Side-chain preferences of a nanobody modelled against a HicA family toxin

A surface that mixes hydrophobic and charged side chains poses a chemical problem: a binder must shield the former from water without burying the latter unpaired. The site considered here, on a HicA family toxin from a type II toxin-antitoxin system, spreads such a mixture across helix, strands and loops. All structures and outcomes below are computed predictions, and none has been checked by experiment.

Target sequence: MRLTPISQPELIKALHRLGWEGPIYRSDHPFMIKEGRPPLKIANPHGEDISIDLLIRILRQAGISRKDWLQARLGK

Starting nanobody (VHH): QLQLVESGGGLVQAGGSLRLSCTASGSTSLYGWFRQGPGKEREFVAVITISKGNTYYVDSVKGRFTISRDNAKNTLYLQMNSLKSEDTAVYYCAALTPENRWKWYWGKGTRVTVSS

The predicted pose of the binder on its target:
Amino acid sequence: MRLTPISQPELIKALHRLGWEGPIYRSDHPFMIKEGRPPLKIANPHGEDISIDLLIRILRQAGISRKDWLQARLGK
Amino acid sequence: QLQLVESGGGLVQAGGSLRLSCTASGSTSLYGWFRQGPGKEREFVAVITISKGNTYYVDSVKGRFTISRDNAKNTLYLQMNSLKSEDTAVYYCAALTPENRWKWYWGKGTRVTVSS
């Protein structure tokens, strides 16, 4: 199964399914929180989709497996 | 729709303390405080998760402010100690609901003024 680009709103929806809360806005970037993890900064690419490369970094920082991500993106 | 009602704002001398309260009309998943100082953007202050009560604070208030909740009364508190003039702001109660965990609901705000 392959990762694909995603919009910021759809990224946030998928992160909610994975137990992340937010977004919380600061002056620089929105971030999300989850118990037991550092705050996760969310990219803001001026309305463009989040690239596969940037998504891989976000998932690594969040500690989210490819399997769990693909299920969350599909609404599981 | 979720309604949030703040209270406890007022005038206080620097070094003093104040306790803000917020009552929610329904269930929340993330509960917190934001503030907007004169001529500044609204900034995050503190949040508490409803499930395990974990907290997160902006650095400028760590060690001085304590967020807490009373789940039985559906009430959020912000204990503000060692107040400084830069803490002067309108403080907003804010919440996410379990049903809509990406849309913040906001109270009308309560004004806190810290005099030197």

Residues are numbered sequentially along each chain, not by an antibody scheme. Each round makes its swaps on the baseline, the best design so far, and is compared with it. The first baseline is the starting nanobody, which cannot be placed reliably on the toxin.

1. Y56G scores below the baseline. The swap strips an aromatic side chain from the binder, but neither design has a dependable pose, so contacts cannot explain the difference.

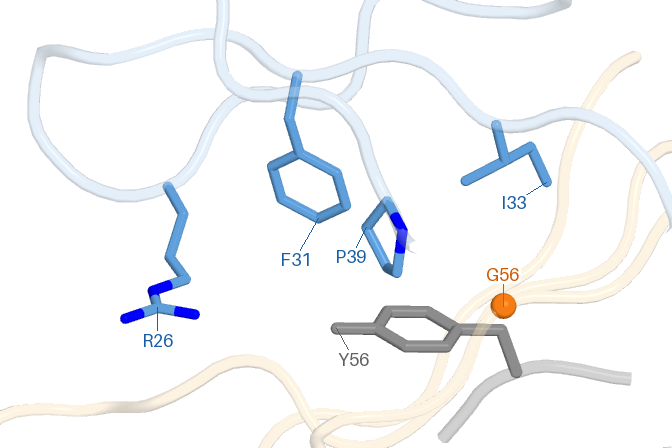
Y56G, with the old side chain in gray, the new residue in orange and target Arg26, Phe31, Ile33 and Pro39 in blue. Here and below, any dashes link polar atoms that lie close in one sampled model; a bond that most other predictions lack is treated as absent in the text.

2. With W104L, the design scores below the baseline. Leucine is smaller than tryptophan and lacks its hydrogen-bond donor, though with both placements uncertain, no particular interaction can be blamed.

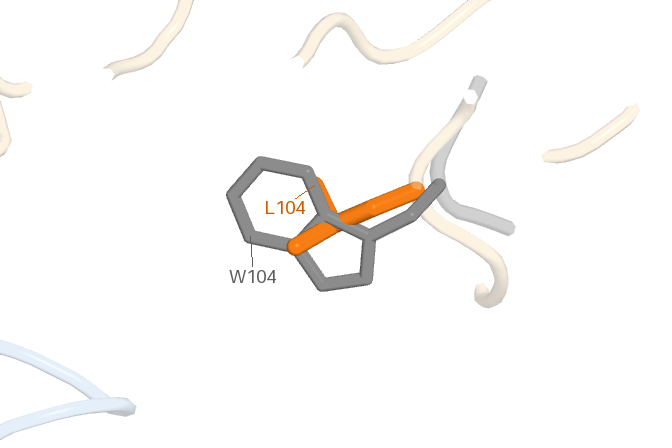
W104L, with the old binder laid onto the new pose and no target residue near enough to draw.

3. N54Y scores far above the baseline and is carried forward. Whereas the Asn54 design has no settled position, binder Tyr54 lies against target Ile33, Lys34 and Glu35. Its broad ring plausibly anchors the nanobody by covering the isoleucine and the nonpolar stems of the two charged residues.

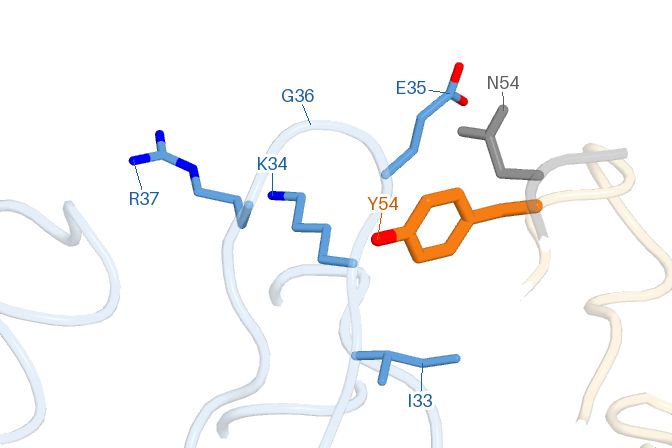
N54Y beside target Ile33, Lys34, Glu35, Gly36 and Arg37.

4. Together, S51D and W104A score far below the baseline. Beforehand, binder Ser51 grazes target Glu21, while binder Trp104 rests on target Ile24 and hydrogen-bonds to the backbone of Pro23. Afterwards, the pose is unreliable. Charge repulsion between aspartate and glutamate could be responsible, as could loss of the indole; this round cannot separate them.

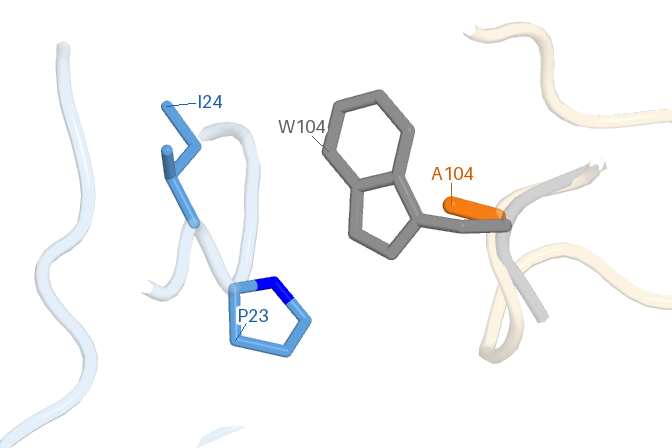
W104A laid onto the earlier design's pose, with target Pro23 and Ile24.

5. The pair L30F and Y54H scores far below the baseline. Contacts from binder Leu30 to target Glu21 and Ile24, and from binder Tyr54 to target Ile33, Lys34 and Glu35, give way to an uncertain placement. Phenylalanine may crowd the first site, or the smaller, more polar histidine may cover the second poorly.

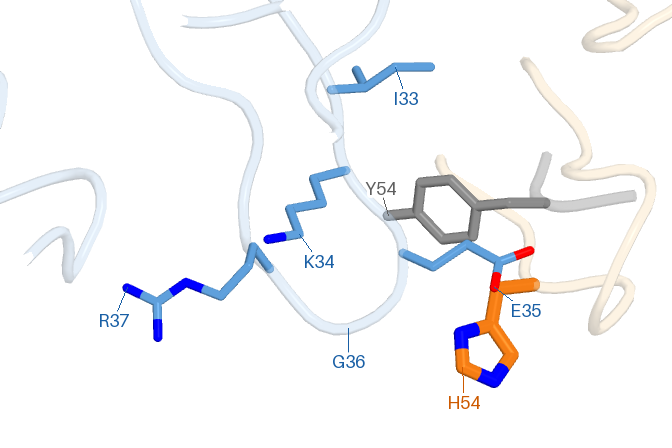
Y54H near target Ile33, Lys34, Glu35, Gly36 and Arg37.

6. L96T scores below the baseline. Binder Leu96 sits against target Gly22, where the absence of a side chain allows a close approach, but the shorter threonine keeps no steady contact. Elsewhere, binder Val47 leaves target Ile24, and binder Arg101 loses its salt bridge to target Glu21, so some of the cost may be indirect.

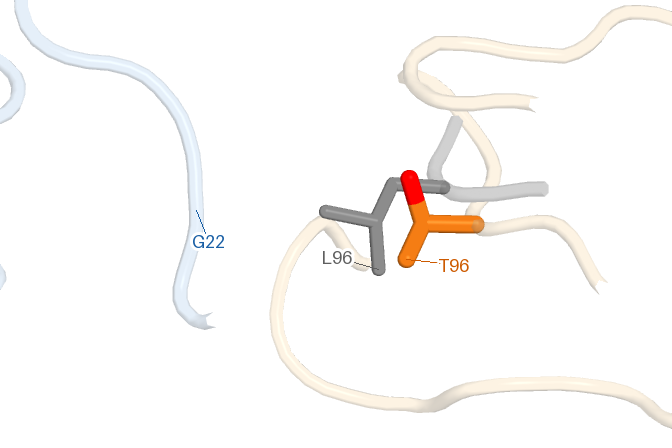
L96T with target Gly22.

7. Made on the design carrying Tyr54, Y56G scores far below the baseline. Binder Tyr56 spans a hydrophobic patch formed by target Phe31, Ile33 and Pro39, and with glycine the nanobody can no longer be placed with confidence. Lost aromatic packing, perhaps compounded by a looser backbone, would also be consistent with round 1.

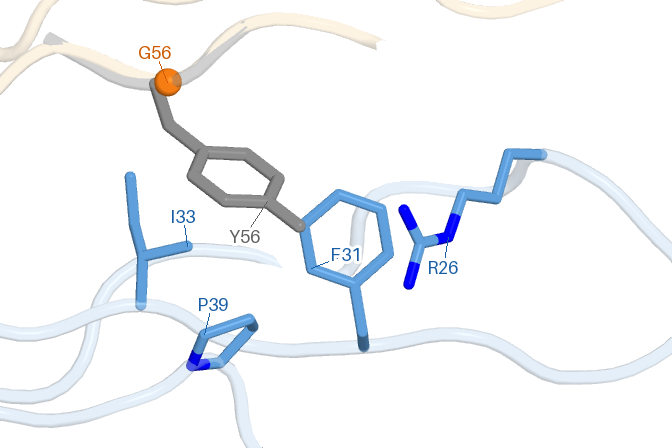
Y56G laid onto the earlier design's pose, with target Arg26, Phe31, Ile33 and Pro39.

8. Combining T49I with K52N gives a design that scores above the baseline and replaces it. Binder Ile49 keeps threonine's contact with target Glu21 and also reaches Ile33. Binder Asn52 hydrogen-bonds to target Glu35, which the lysine only brushes. Meanwhile, binder Phe34 takes over from Val47 against target Ile24. Added nonpolar coverage and the new polar contact may both help, but neither swap is tested alone.

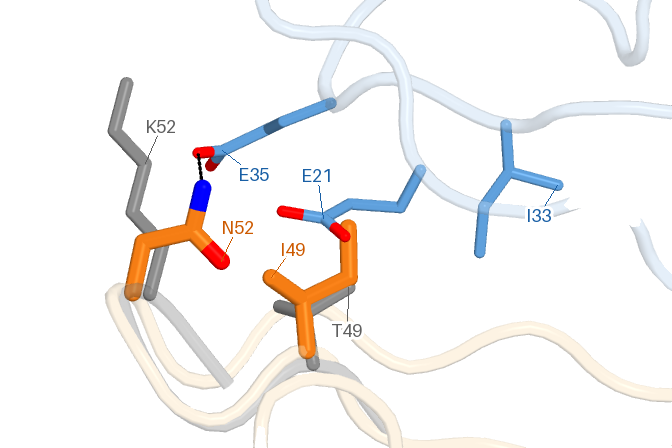
T49I and K52N with target Glu21, Ile33 and Glu35.

9. W104F scores below the baseline. Binder Trp104 lies against target Ile24 and Tyr25 and hydrogen-bonds to the Pro23 backbone; phenylalanine retains only the Ile24 contact. The position seems to need the indole's breadth and NH donor, both also missing from the leucine and alanine tried earlier.

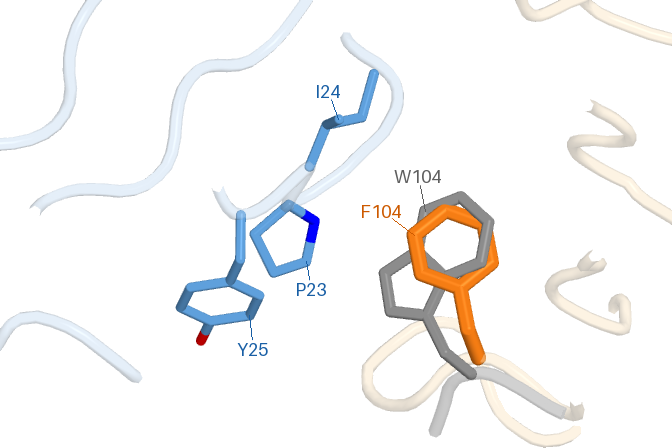
W104F alongside target Pro23, Ile24 and Tyr25.

10. Y31M scores about level with the baseline and is not kept. Neither tyrosine nor methionine at this binder position touches the toxin consistently, which may explain the tolerance. Binder Val47 regains target Ile24 and binder Tyr56 forms a hydrogen bond to target Arg26, without evident benefit.

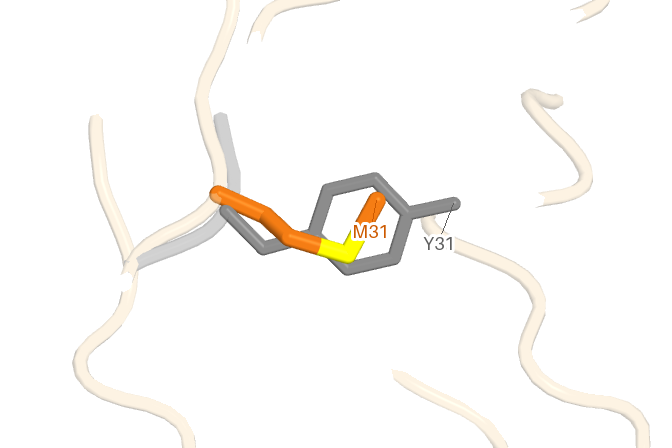
Y31M, with no target residue close enough to draw.

11. After V47F, the design scores far below the baseline. Binder Val47 only skims target Ile24 and Ile33, whereas phenylalanine settles against Ile24. These contacts do not account for the drop. One possibility is that the larger ring disturbs neighbouring binder side chains.

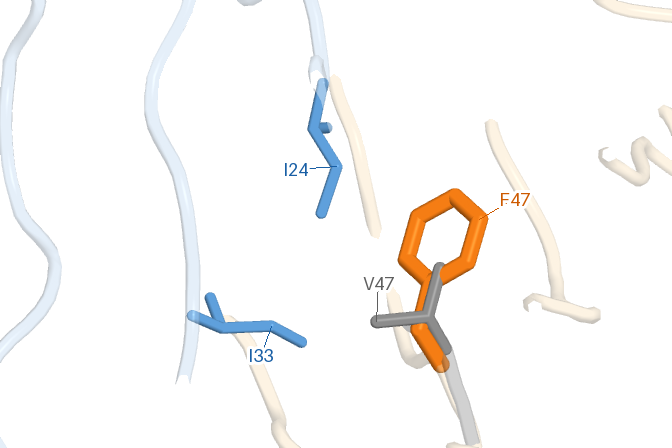
V47F with target Ile24 and Ile33.

12. L96T, repeated now that the binder carries Ile49 and Asn52, scores roughly even with the baseline, and leucine stays. The contact with target Gly22 disappears again, but binder Arg101 gains a hydrogen bond to the backbone of target Trp20, and binder Trp102 meets target His16. These gains may offset the loss, suggesting that the cost of threonine depends on its surroundings.

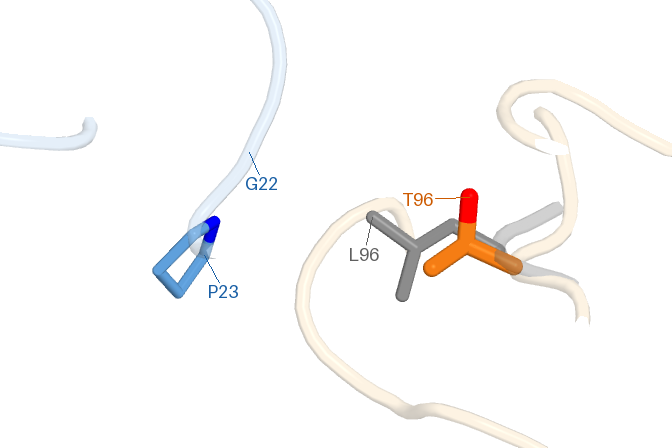
L96T near target Gly22 and Pro23.

13. L96G scores far below the baseline. Like threonine, glycine gives up target Gly22, so that loss alone cannot explain the result. Here binder Leu30 also parts from target Ile24, and binder Trp104 from target Tyr25, although binder Val47 picks up target Ile24. A side chain at position 96 probably helps to support the surrounding binder surface.

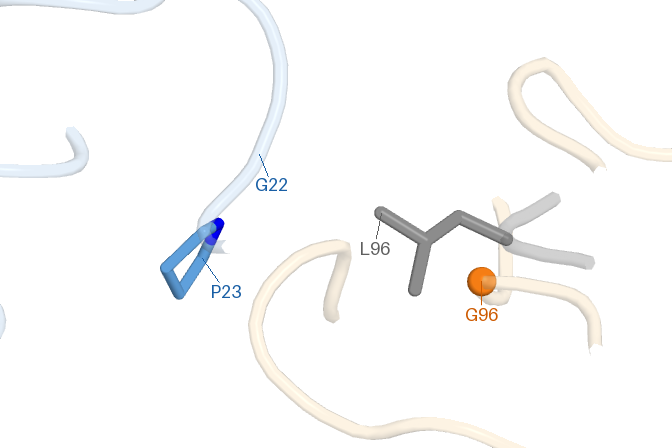
L96G near target Gly22 and Pro23.

14. W102V scores above the baseline and is adopted. Binder Trp102 leans on target Pro9 and Ile12, whereas valine meets target Pro23 instead. A compact hydrophobic group may fit better beside this proline, whose backbone binder Trp104 already engages.

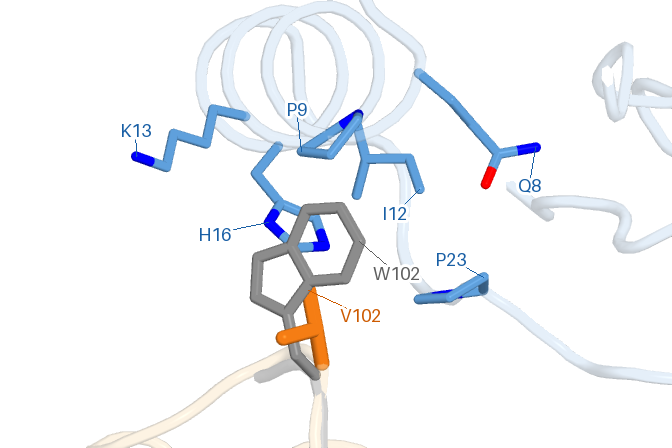
W102V with target Gln8, Pro9, Ile12, Lys13, His16 and Pro23.

15. The L30Y variant scores far below the baseline. Binder Leu30 nestles against target Glu21 and Ile24, but tyrosine leaves the pose in doubt. The space may be too tight for an aromatic ring, a reading compatible with the phenylalanine in round 5.

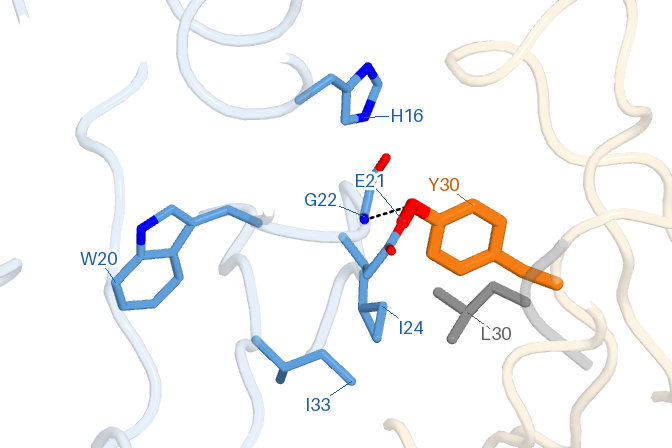
L30Y among target His16, Trp20, Glu21, Gly22, Ile24 and Ile33.

16. L30N scores far below the baseline. Leucine's packing against target Glu21 and Ile24 dwindles to glancing contact with Glu21 and Gly22, and new packing of binder Trp104 against target Pro23 does not compensate. Since asparagine is broadly similar to leucine in shape, the position appears to need nonpolar character as well as a suitable size.

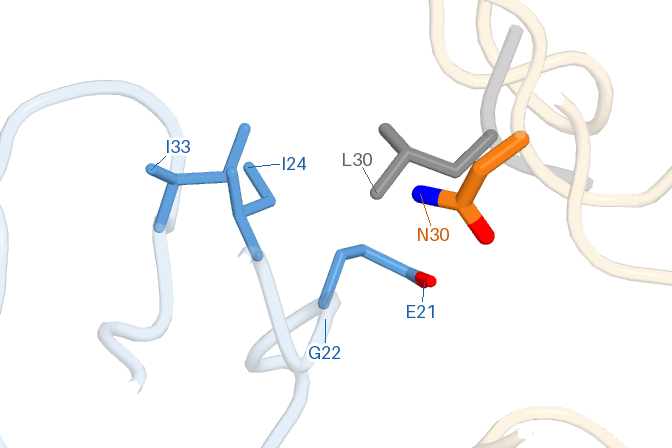
L30N with target Glu21, Gly22, Ile24 and Ile33.

17. R101L scores below the baseline. Both binder side chains rest against target His16, but only arginine forms a salt bridge with target Glu21. The missing charge pair is the likely cost, especially as binder Leu30 and Ile49 may partly screen that glutamate from water.

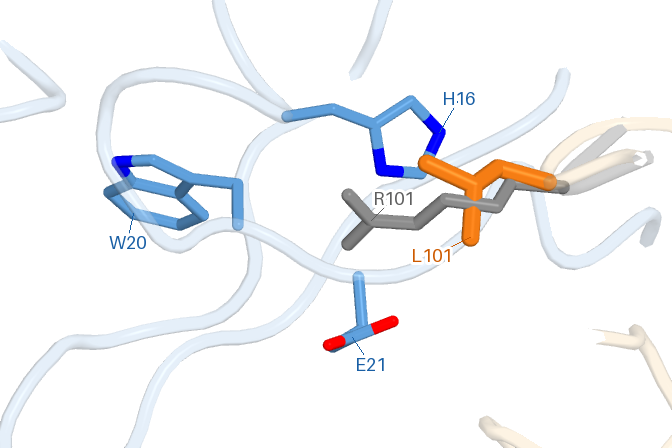
R101L beside target His16, Trp20 and Glu21.

The best design overall is the baseline set in round 14, which carries N54Y, T49I, K52N and W102V. It scores far above the start, and its interface is predicted with confidence.

Its sequence: QLQLVESGGGLVQAGGSLRLSCTASGSTSLYGWFRQGPGKEREFVAVIIISNGYTYYVDSVKGRFTISRDNAKNTLYLQMNSLKSEDTAVYYCAALTPENRVKWYWGKGTRVTVSS

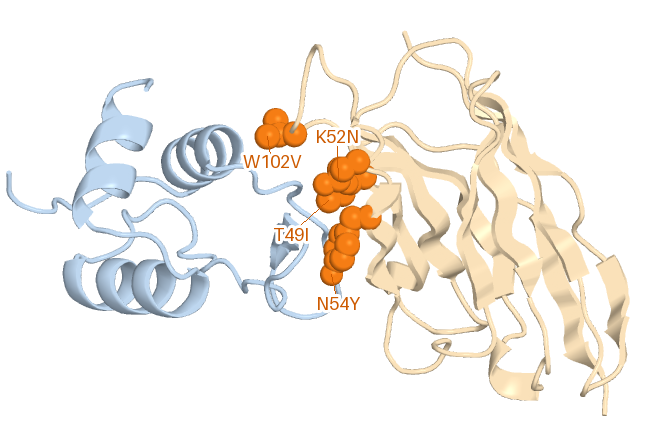
The whole final complex, with the target in pale blue, the binder in pale orange and side chains that differ from the start as orange spheres.

Against this toxin, the predictions favor hydrophobic coverage of target Ile24 and Ile33, supported by a few well-placed polar interactions. Binder Leu30, Phe34, Phe44 and Trp104 gather around the first isoleucine, and binder Ile49, Tyr54 and Tyr56 around the second. On the binder, the favored pattern is tyrosine at 54 and 56, a medium aliphatic side chain at 30 and a compact one at 102. Tryptophan at 104 adds a hydrogen bond to the target backbone, and arginine at 101 pairs with target Glu21. Leucine suits binder position 96, where threonine is tolerated in only one of two settings. Binder Ile49 and Asn52 are favored as a pair, although the asparagine's hydrogen bond is not among the final modelled contacts.

The same predictions argue against aromatic bulk at binder positions 30 and 47, a polar side chain at 30, glycine at 56 or 96, a smaller residue at 104 and loss of the positive charge at 101.